# Side-chain swaps in a minibinder against a histamine N-methyltransferase-like protein

A tyrosine on one of the target's helices showed both sides of its chemistry in the starting complex, hydrogen bonding to a binder aspartate while resting against a binder tryptophan. The target was histamine N-methyltransferase-like isoform X1 from Ptychodera flava, possibly a single domain of it, and the binder was 70 residues long.

Target sequence: MYESYQTLTDRFEKVHMYCSETFPDIVMGNFKRSQQPGETENPEVFRHFGIGSGSGDFDVLILTKLAERLPRIEATITEPSGEMLANFKSAISESESDALQKVKFTWNRATIEDYMKTPQGTKFHCIFLCGVLAYFKDVDQVLQYLYSILADNGTILIVTEAGNNSSIFYELWYPGRFPSIDTE

Starting binder: MRIELSKNDIVILPLTKSKDADKDTWELRVLVITEDDDVIEVSRSGIEPTEKTTLREVVLIAFRQILELR

Predicted structure:
């Protein structure tokens, strides 16, 4: 079940800070380590893949910060809701960030399962999944596919509630019991 | 130290595929944002995939590090 946009925003305030202040530095550092040393006349393209991105609140935060530092960014967005894609495009056009306006967007009104049917030669340095694991029909198949298109030193960022009912969480979560963790 | 997760805790899971000695390895930094706005980080690196190790298995390893289940 997709949570309402406002509800996600209220509960994800620290995710908002992570996406704008922490995560961009991590992926930029990883991207620069994968670049060939020496002078280049054509810098490599940073490629972002947003899956089920909705209105793109977090994708826009990440991409805005990356675009301030990287000259060539391409973002591929896969979202089945036409209304959410329209909202995403509006957020970009209304943004005051000149850097964000330089990002090349490719829009796919599709589920990830439909997207996977198209031959792909592109690898991505960032693959972002926010609140979408529960909606995948075959989580293993999707994750295996995402691994196959992840660039070297690329990052898959997953953001989810611990009580999410995806097939992954059924293996880790038992009704009426909450897991504990080791922090050492 | 062990902490308990609630259903409403938010998990941030960045999974980075790194090259180490010409092998792919996974690095992960699991962050849990609790209902009380505490941030707890659990880090692990050097998880090598095998032909039998899927990305799903890497994700399960990460969640098991922050969950009590095996």
């Amino acid at each position: 079940m997709y949570e309402s946009y406002q509800t996600l925003t209220d509960r994800f305030e620290k995710v908002h800070m992570y996406c704008s202040e922490t995560f961009p530095d991590i992926v930029m550092g990883n991207f620069k380590r994968s670049q060939q040393p020496g002078e280049t006349e054509n810098p490599e393209v940073f490629r972002h893949f947003g899956i089920g991105s909705g209105s793109g609140d977090f994708d826009v935060l990440i991409l805005t910060k990356l675009a301030e530092r990287l000259p060539r960014i391409e973002a591929t967005i896969t979202e089945p809701s036409g209304e959410m894609l329209a909202n995403f495009k509006s957020a970009i056009s209304e943004s005051e960030s000149d850097a964000l306006q330089k990002v090349k967007f490719t829009w796919n009104r599709a589920t990830i399962e439909d997207y996977m049917k198209t031959p792909q030669g592109t690898k991505f340095h960032c693959i972002f999944l926010c609140g979408v694991l529960a909606y995948f029909k075959d989580v293993d198949q999707v994750l295996q596919y995402l691994y196959s298109i992840l660039a070297d030193n690329g990052t898959i960022l997953i953001v989810t509630e611990a009580g999410n009912n995806s097939s992954i969480f059924y293996e880790l979560w038992y009704p009426g019991r909450f897991p504990s963790i080791d922090t050492e | 130290m062990r902490i308990e997760l609630s259903k409403n805790d938010i998990v941030i899971l960045p999974l980075t595929k790194s090259k180490d000695a010409d092998k792919d390895t996974w690095e992960l930094r699991v962050l849990v944002i609790t209902e009380d706005d505490d941030v707890i980080e659990v880090s692990r690196s050097g998880i090598e995939p095998t032909e039998k190790t899927t990305l799903r298995e890497v994700v399960l390893i990460a969640f098991r590090q922050i969950l009590e289940l095996r």

All structures and changes in binding described here were computed, and none was checked by experiment.

The binder's first strand paired through its backbone with the target strand running from N153 to E161. Its second strand reached the tyrosine, target Y147, and its helix covered target L143, I168, F169 and L172. Each candidate was made from the current lead, meaning the best design so far, and swaps always refer to binder positions.

## R2M+L55I

R2M+L55I was predicted to be neutral, so the starting design remained the current lead. In the binder's opening loop, methionine gave up the arginine's contact with target D182. On the helix, I55 still touched target L143 but traded I156 for Y147. Hydrophobic contacts with target F169 and W173 appeared elsewhere, perhaps offsetting the losses.

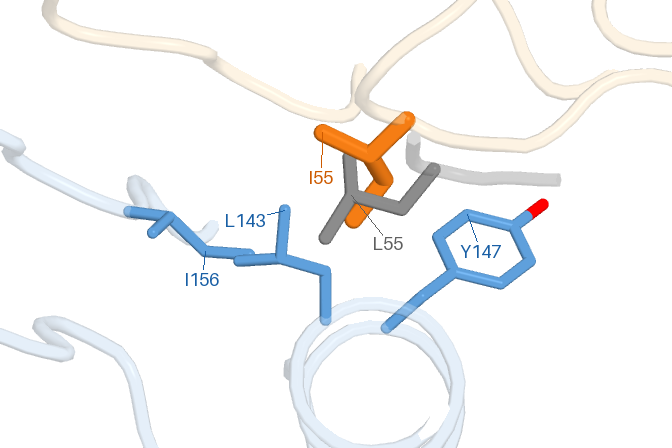
L55I, with the old side chain in gray, the new one in orange, and target L143, Y147 and I156 in blue. Here and below, any dashes link polar atoms that lie close in one sampled model; only those that persist from model to model count as bonds in the text.

## L5I+I10R+L13F

L5I+I10R+L13F was expected to reduce affinity sharply and was discarded. Binder L5, in a loop, had only grazed target P179 and S180. On the first strand, I10 had rested against target R11 and F12, and L13 against target I158. The candidate could not be placed reliably on the target. An arginine facing target R11 may have been repelled, or the phenylalanine may have crowded the paired strands.

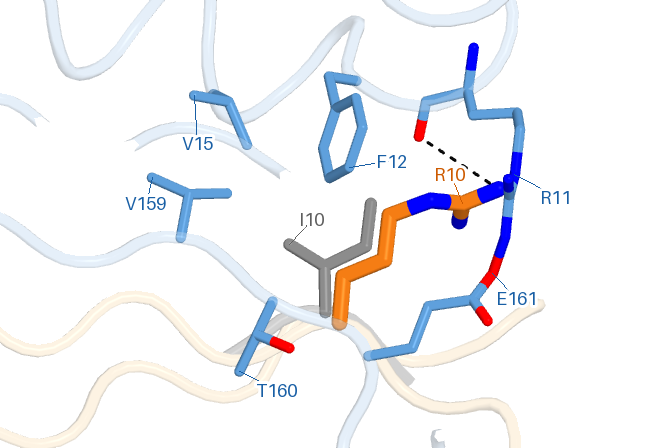
I10R among target R11, F12, V15 and E161.

## M1N+L13R+T16K

M1N+L13R+T16K was predicted to be strongly deleterious and was dropped. Binder M1 had made no lasting contact, whereas L13 had lain against target I158 and T16 had hydrogen bonded to target T155. No dependable bound structure emerged. Long, positive side chains plausibly suited the pairing strand poorly, though neither was tried alone.

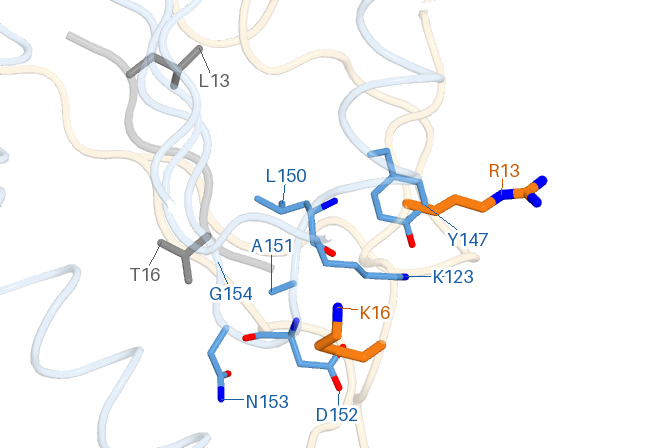
T16K and L13R laid onto the earlier design's pose, with target Y147, L150, D152, N153 and G154.

## L13W+I66T

L13W+I66T was predicted to diminish binding and was not kept. Tryptophan preserved the backbone hydrogen bond to target I158 and reached further, to I168 and F169. Binder helix position 66 had no persistent target contact with either side chain. The added packing did not explain the decline, which might have reflected strain from the large ring or a helix made less stable by threonine.

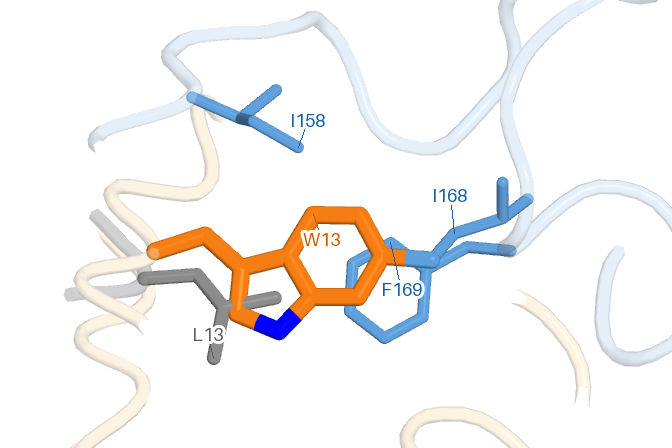
L13W beside target I158, I168 and F169.

## P14A+D24E

P14A+D24E was expected to enhance affinity and became the current lead. The first-strand proline had leaned on target L157, which alanine only brushed. On the second strand, glutamate kept the hydrogen bond to target Y147, added packing against it, and no longer placed a negative charge near target D152. Binder I10, I12 and R29 also gained contacts with target V15, V159 and I26, respectively. Relief of repulsion was a plausible cause, as was a more regular strand without proline.

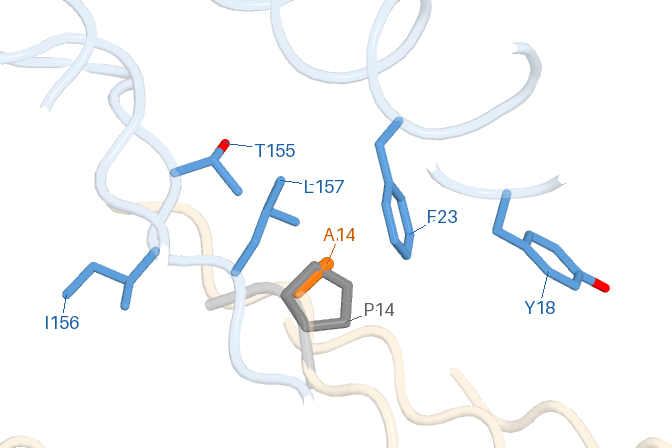
P14A with target Y18, F23, T155, I156 and L157.

## L13S

L13S was predicted to leave binding about the same and was not adopted. Serine lost the side-chain packing on target I158 but held the backbone hydrogen bond, while binder L60 gained contact with target L172. This suggested that the backbone mattered more here than the leucine did.

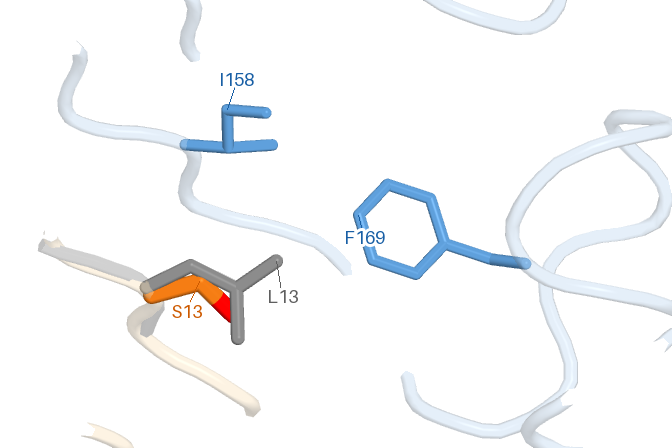
L13S next to target I158 and F169.

## S18N+K19Y

The prediction for S18N+K19Y was neutral, and the current lead stood. Near the end of the first strand, N18 hydrogen bonded to target R33, where serine had merely skimmed target N153. Y19 reproduced the lysine's contacts with target D152 and N153. The salt bridge from binder K17 to target D152 disappeared, as did binder W26's contact with target L150, possibly cancelling the gains.

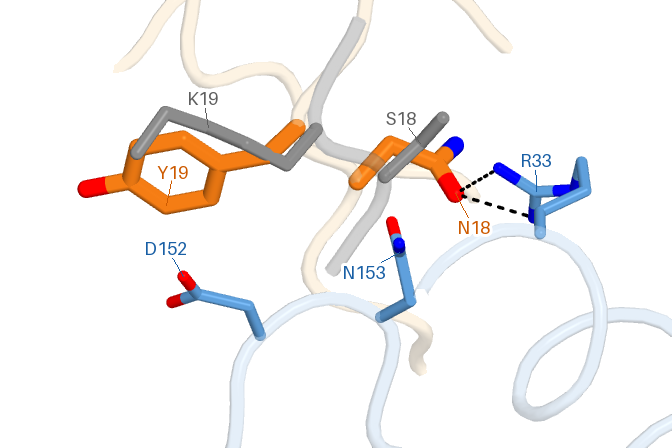
K19Y and S18N near target R33, D152 and N153.

## E4K+I10L

With E4K+I10L, affinity was expected to hold steady, and neither swap was retained. Binder loop position 4 lost its faint contact with target S180 and I181. Leucine at position 10 stayed against target R11 and exchanged V15 for E161, so a similar hydrophobic side chain appeared acceptable there.

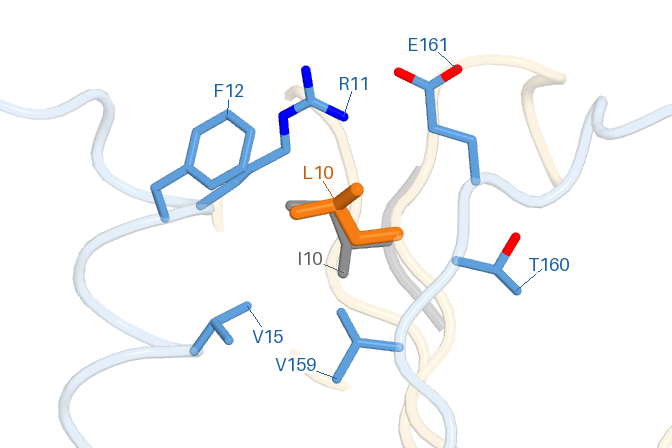
I10L among target R11, F12, V15 and E161.

## R29Y

R29Y was predicted to be neutral and was set aside. The second-strand arginine had touched target I26, and the aromatic ring spread across T22 and F23 as well. The contacts did not reveal why this broader coverage brought no benefit.

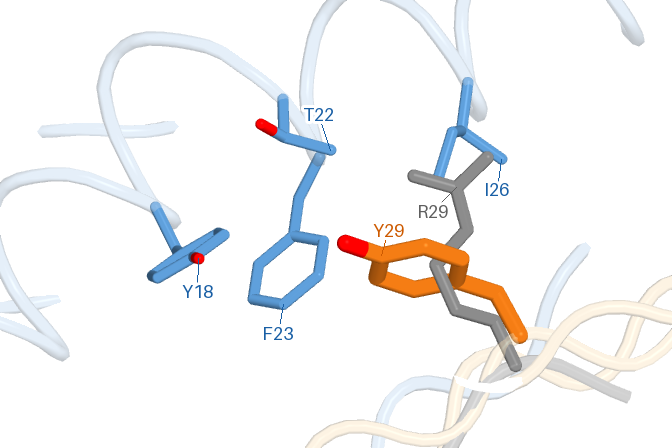
R29Y facing target Y18, T22, F23 and I26.

## A14P+L31R

Little change in binding was predicted for A14P+L31R, so the current lead was kept. The restored proline regained target L157, arginine lay against target Y18 as leucine had, and binder R29 lost target I26. Tolerance of the proline hinted that D24E had driven the earlier gain, although L31R clouded the comparison.

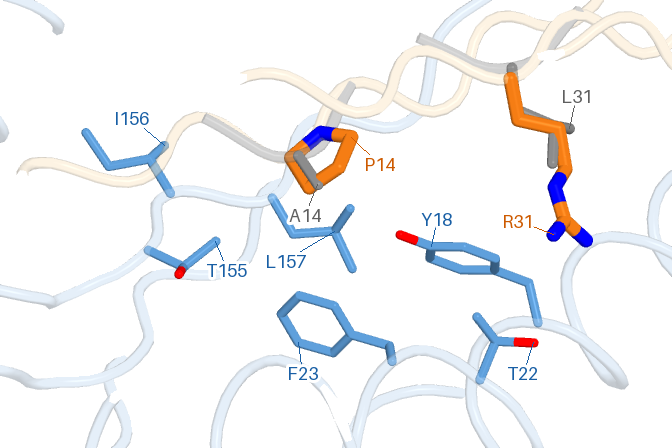
A14P and L31R with target Y18, F23 and L157.

## L15I

L15I was expected to leave affinity essentially unchanged and was not carried forward. Both residues made the same backbone hydrogen bond to target I156, consistent with a conservative swap that left strand pairing intact.

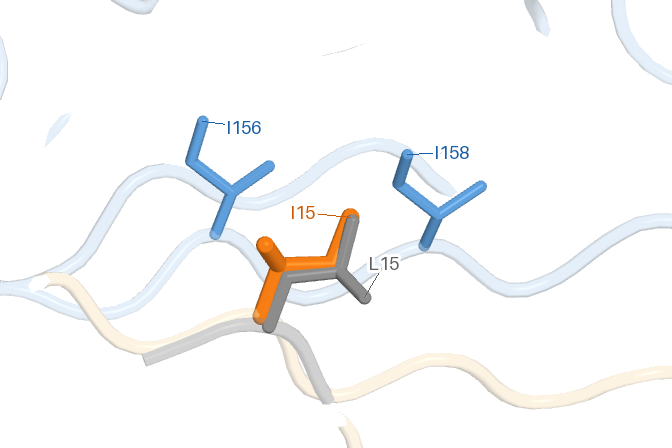
L15I beside target I156 and I158.

## T54P

T54P was predicted to boost binding and joined the current lead. Threonine, at the start of the binder helix, had made no stable target contact, whereas proline settled against target Y147. Nearby, binder R56 gained packing on target L143 and I168. Proline fits well in a helix's first turn and packs favorably against aromatic rings, so it may have both steadied the helix and extended the interface.

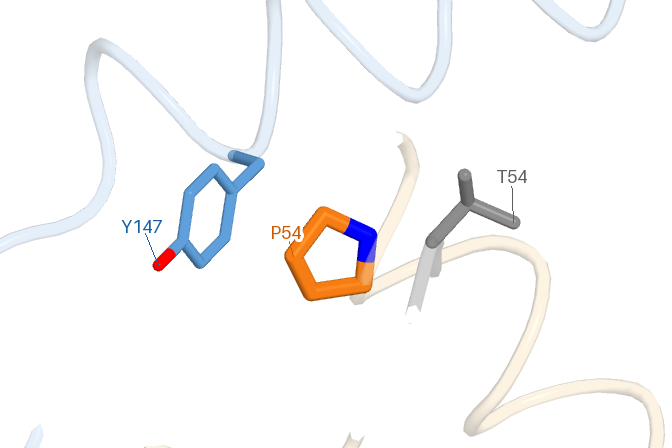
T54P next to target Y147.

## K19R

K19R was predicted to be deleterious, and lysine stayed. Arginine remained against target D152 and added a salt bridge to it, which would ordinarily look favorable. Elsewhere, binder A14 lost target F23 and binder L60 lost target I168, although other contacts formed. A small shift of the binder might have cost more than the charge pair returned.

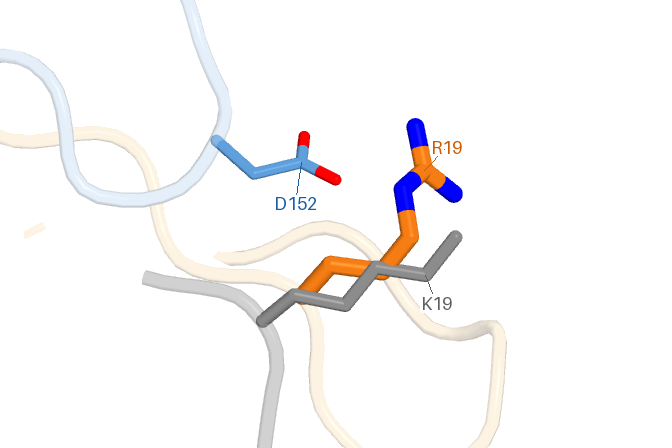
K19R beside target D152.

## D9N+L15V

D9N+L15V was expected to reduce affinity and was rejected. The swapped loop and strand residues kept their backbone hydrogen bonds to target A162 and I156, respectively. Neighbors fared worse: binder A14 left target F23, T16 lost its hydrogen bond to target N30, and K17 lost its salt bridge to target D152. The smaller valine may have reseated the strand, but removal of the loop's charge could also have contributed.

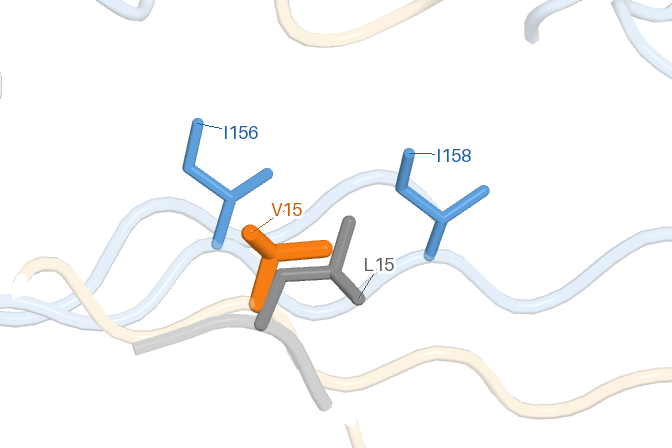
L15V with target I156 and I158.

## K7P+T53N+F63L

K7P+T53N+F63L was predicted to be beneficial, and all three swaps entered the current lead. P7 preserved the backbone hydrogen bond to target G163 and may have stiffened its loop. Just before the binder helix, N53 stayed against target Q144 and added a hydrogen bond to the backbone of target D140. On the helix, L63 covered target F169 and L172 but no longer reached W173. No single swap could be credited.

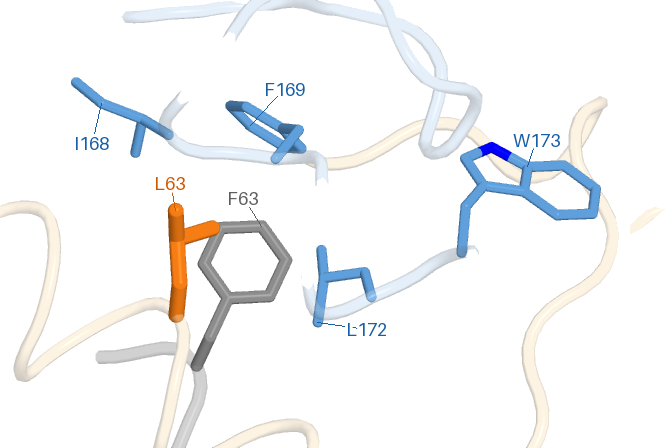
F63L among target I168, F169, L172 and W173.

## R29K

R29K was predicted to have a neutral effect, so arginine remained. Lysine touched target I26 just as arginine had, probably because both offer a long aliphatic stem.

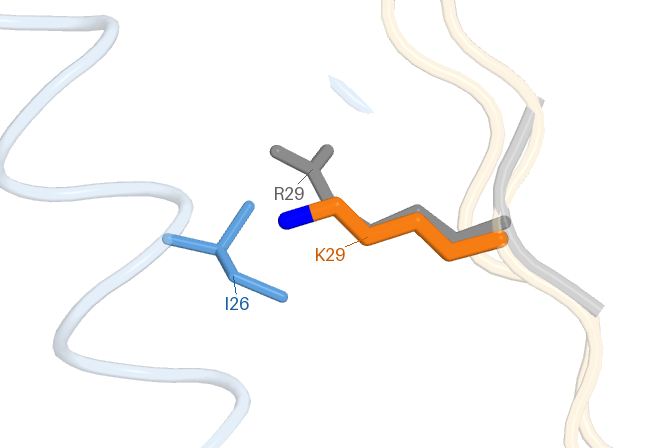
R29K beside target I26.

## The resulting design

The best design carried K7P+P14A+D24E+T53N+T54P+F63L. It was predicted to bind far better than the starting design, with a confidently modelled interface.

Final binder: MRIELSPNDIVILALTKSKDADKETWELRVLVITEDDDVIEVSRSGIEPTEKNPLREVVLIALRQILELR

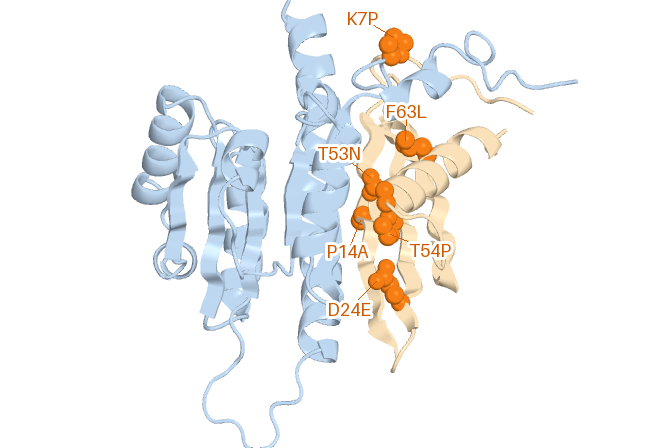
The whole final complex, with the target in pale blue, the binder in pale orange, and side chains that differ from the start as orange spheres.

## What this target wanted from a binder

The predictions favored an intact backbone pairing of binder positions 7, 9, 11, 13, 15 and 17 with the target stretch from N153 to G163. Alongside it, the best design placed hydrophobic side chains at 10 and 12 against target F12, V15 and Y18, a hydrogen-bonding threonine at 16, and lysines at 17 and 19 by target D152.

Around target Y147, the predictions favored proline at binder position 54, the only gain traced to a single swap, and probably glutamate at 24. Aliphatic helix residues at 55, 59, 60 and 63 covered target L143, I168, F169 and L172, while binder N53 and R56 supplied polar partners for target D140. Binder position 29 accepted arginine, lysine or tyrosine.

The predictions disfavored arginine at 19, the pair D9N+L15V, and combinations that put bulky residues at 13 or new positive charges at 10, 13 or 16. Extra contacts at a swapped position were not enough by themselves to enhance predicted affinity.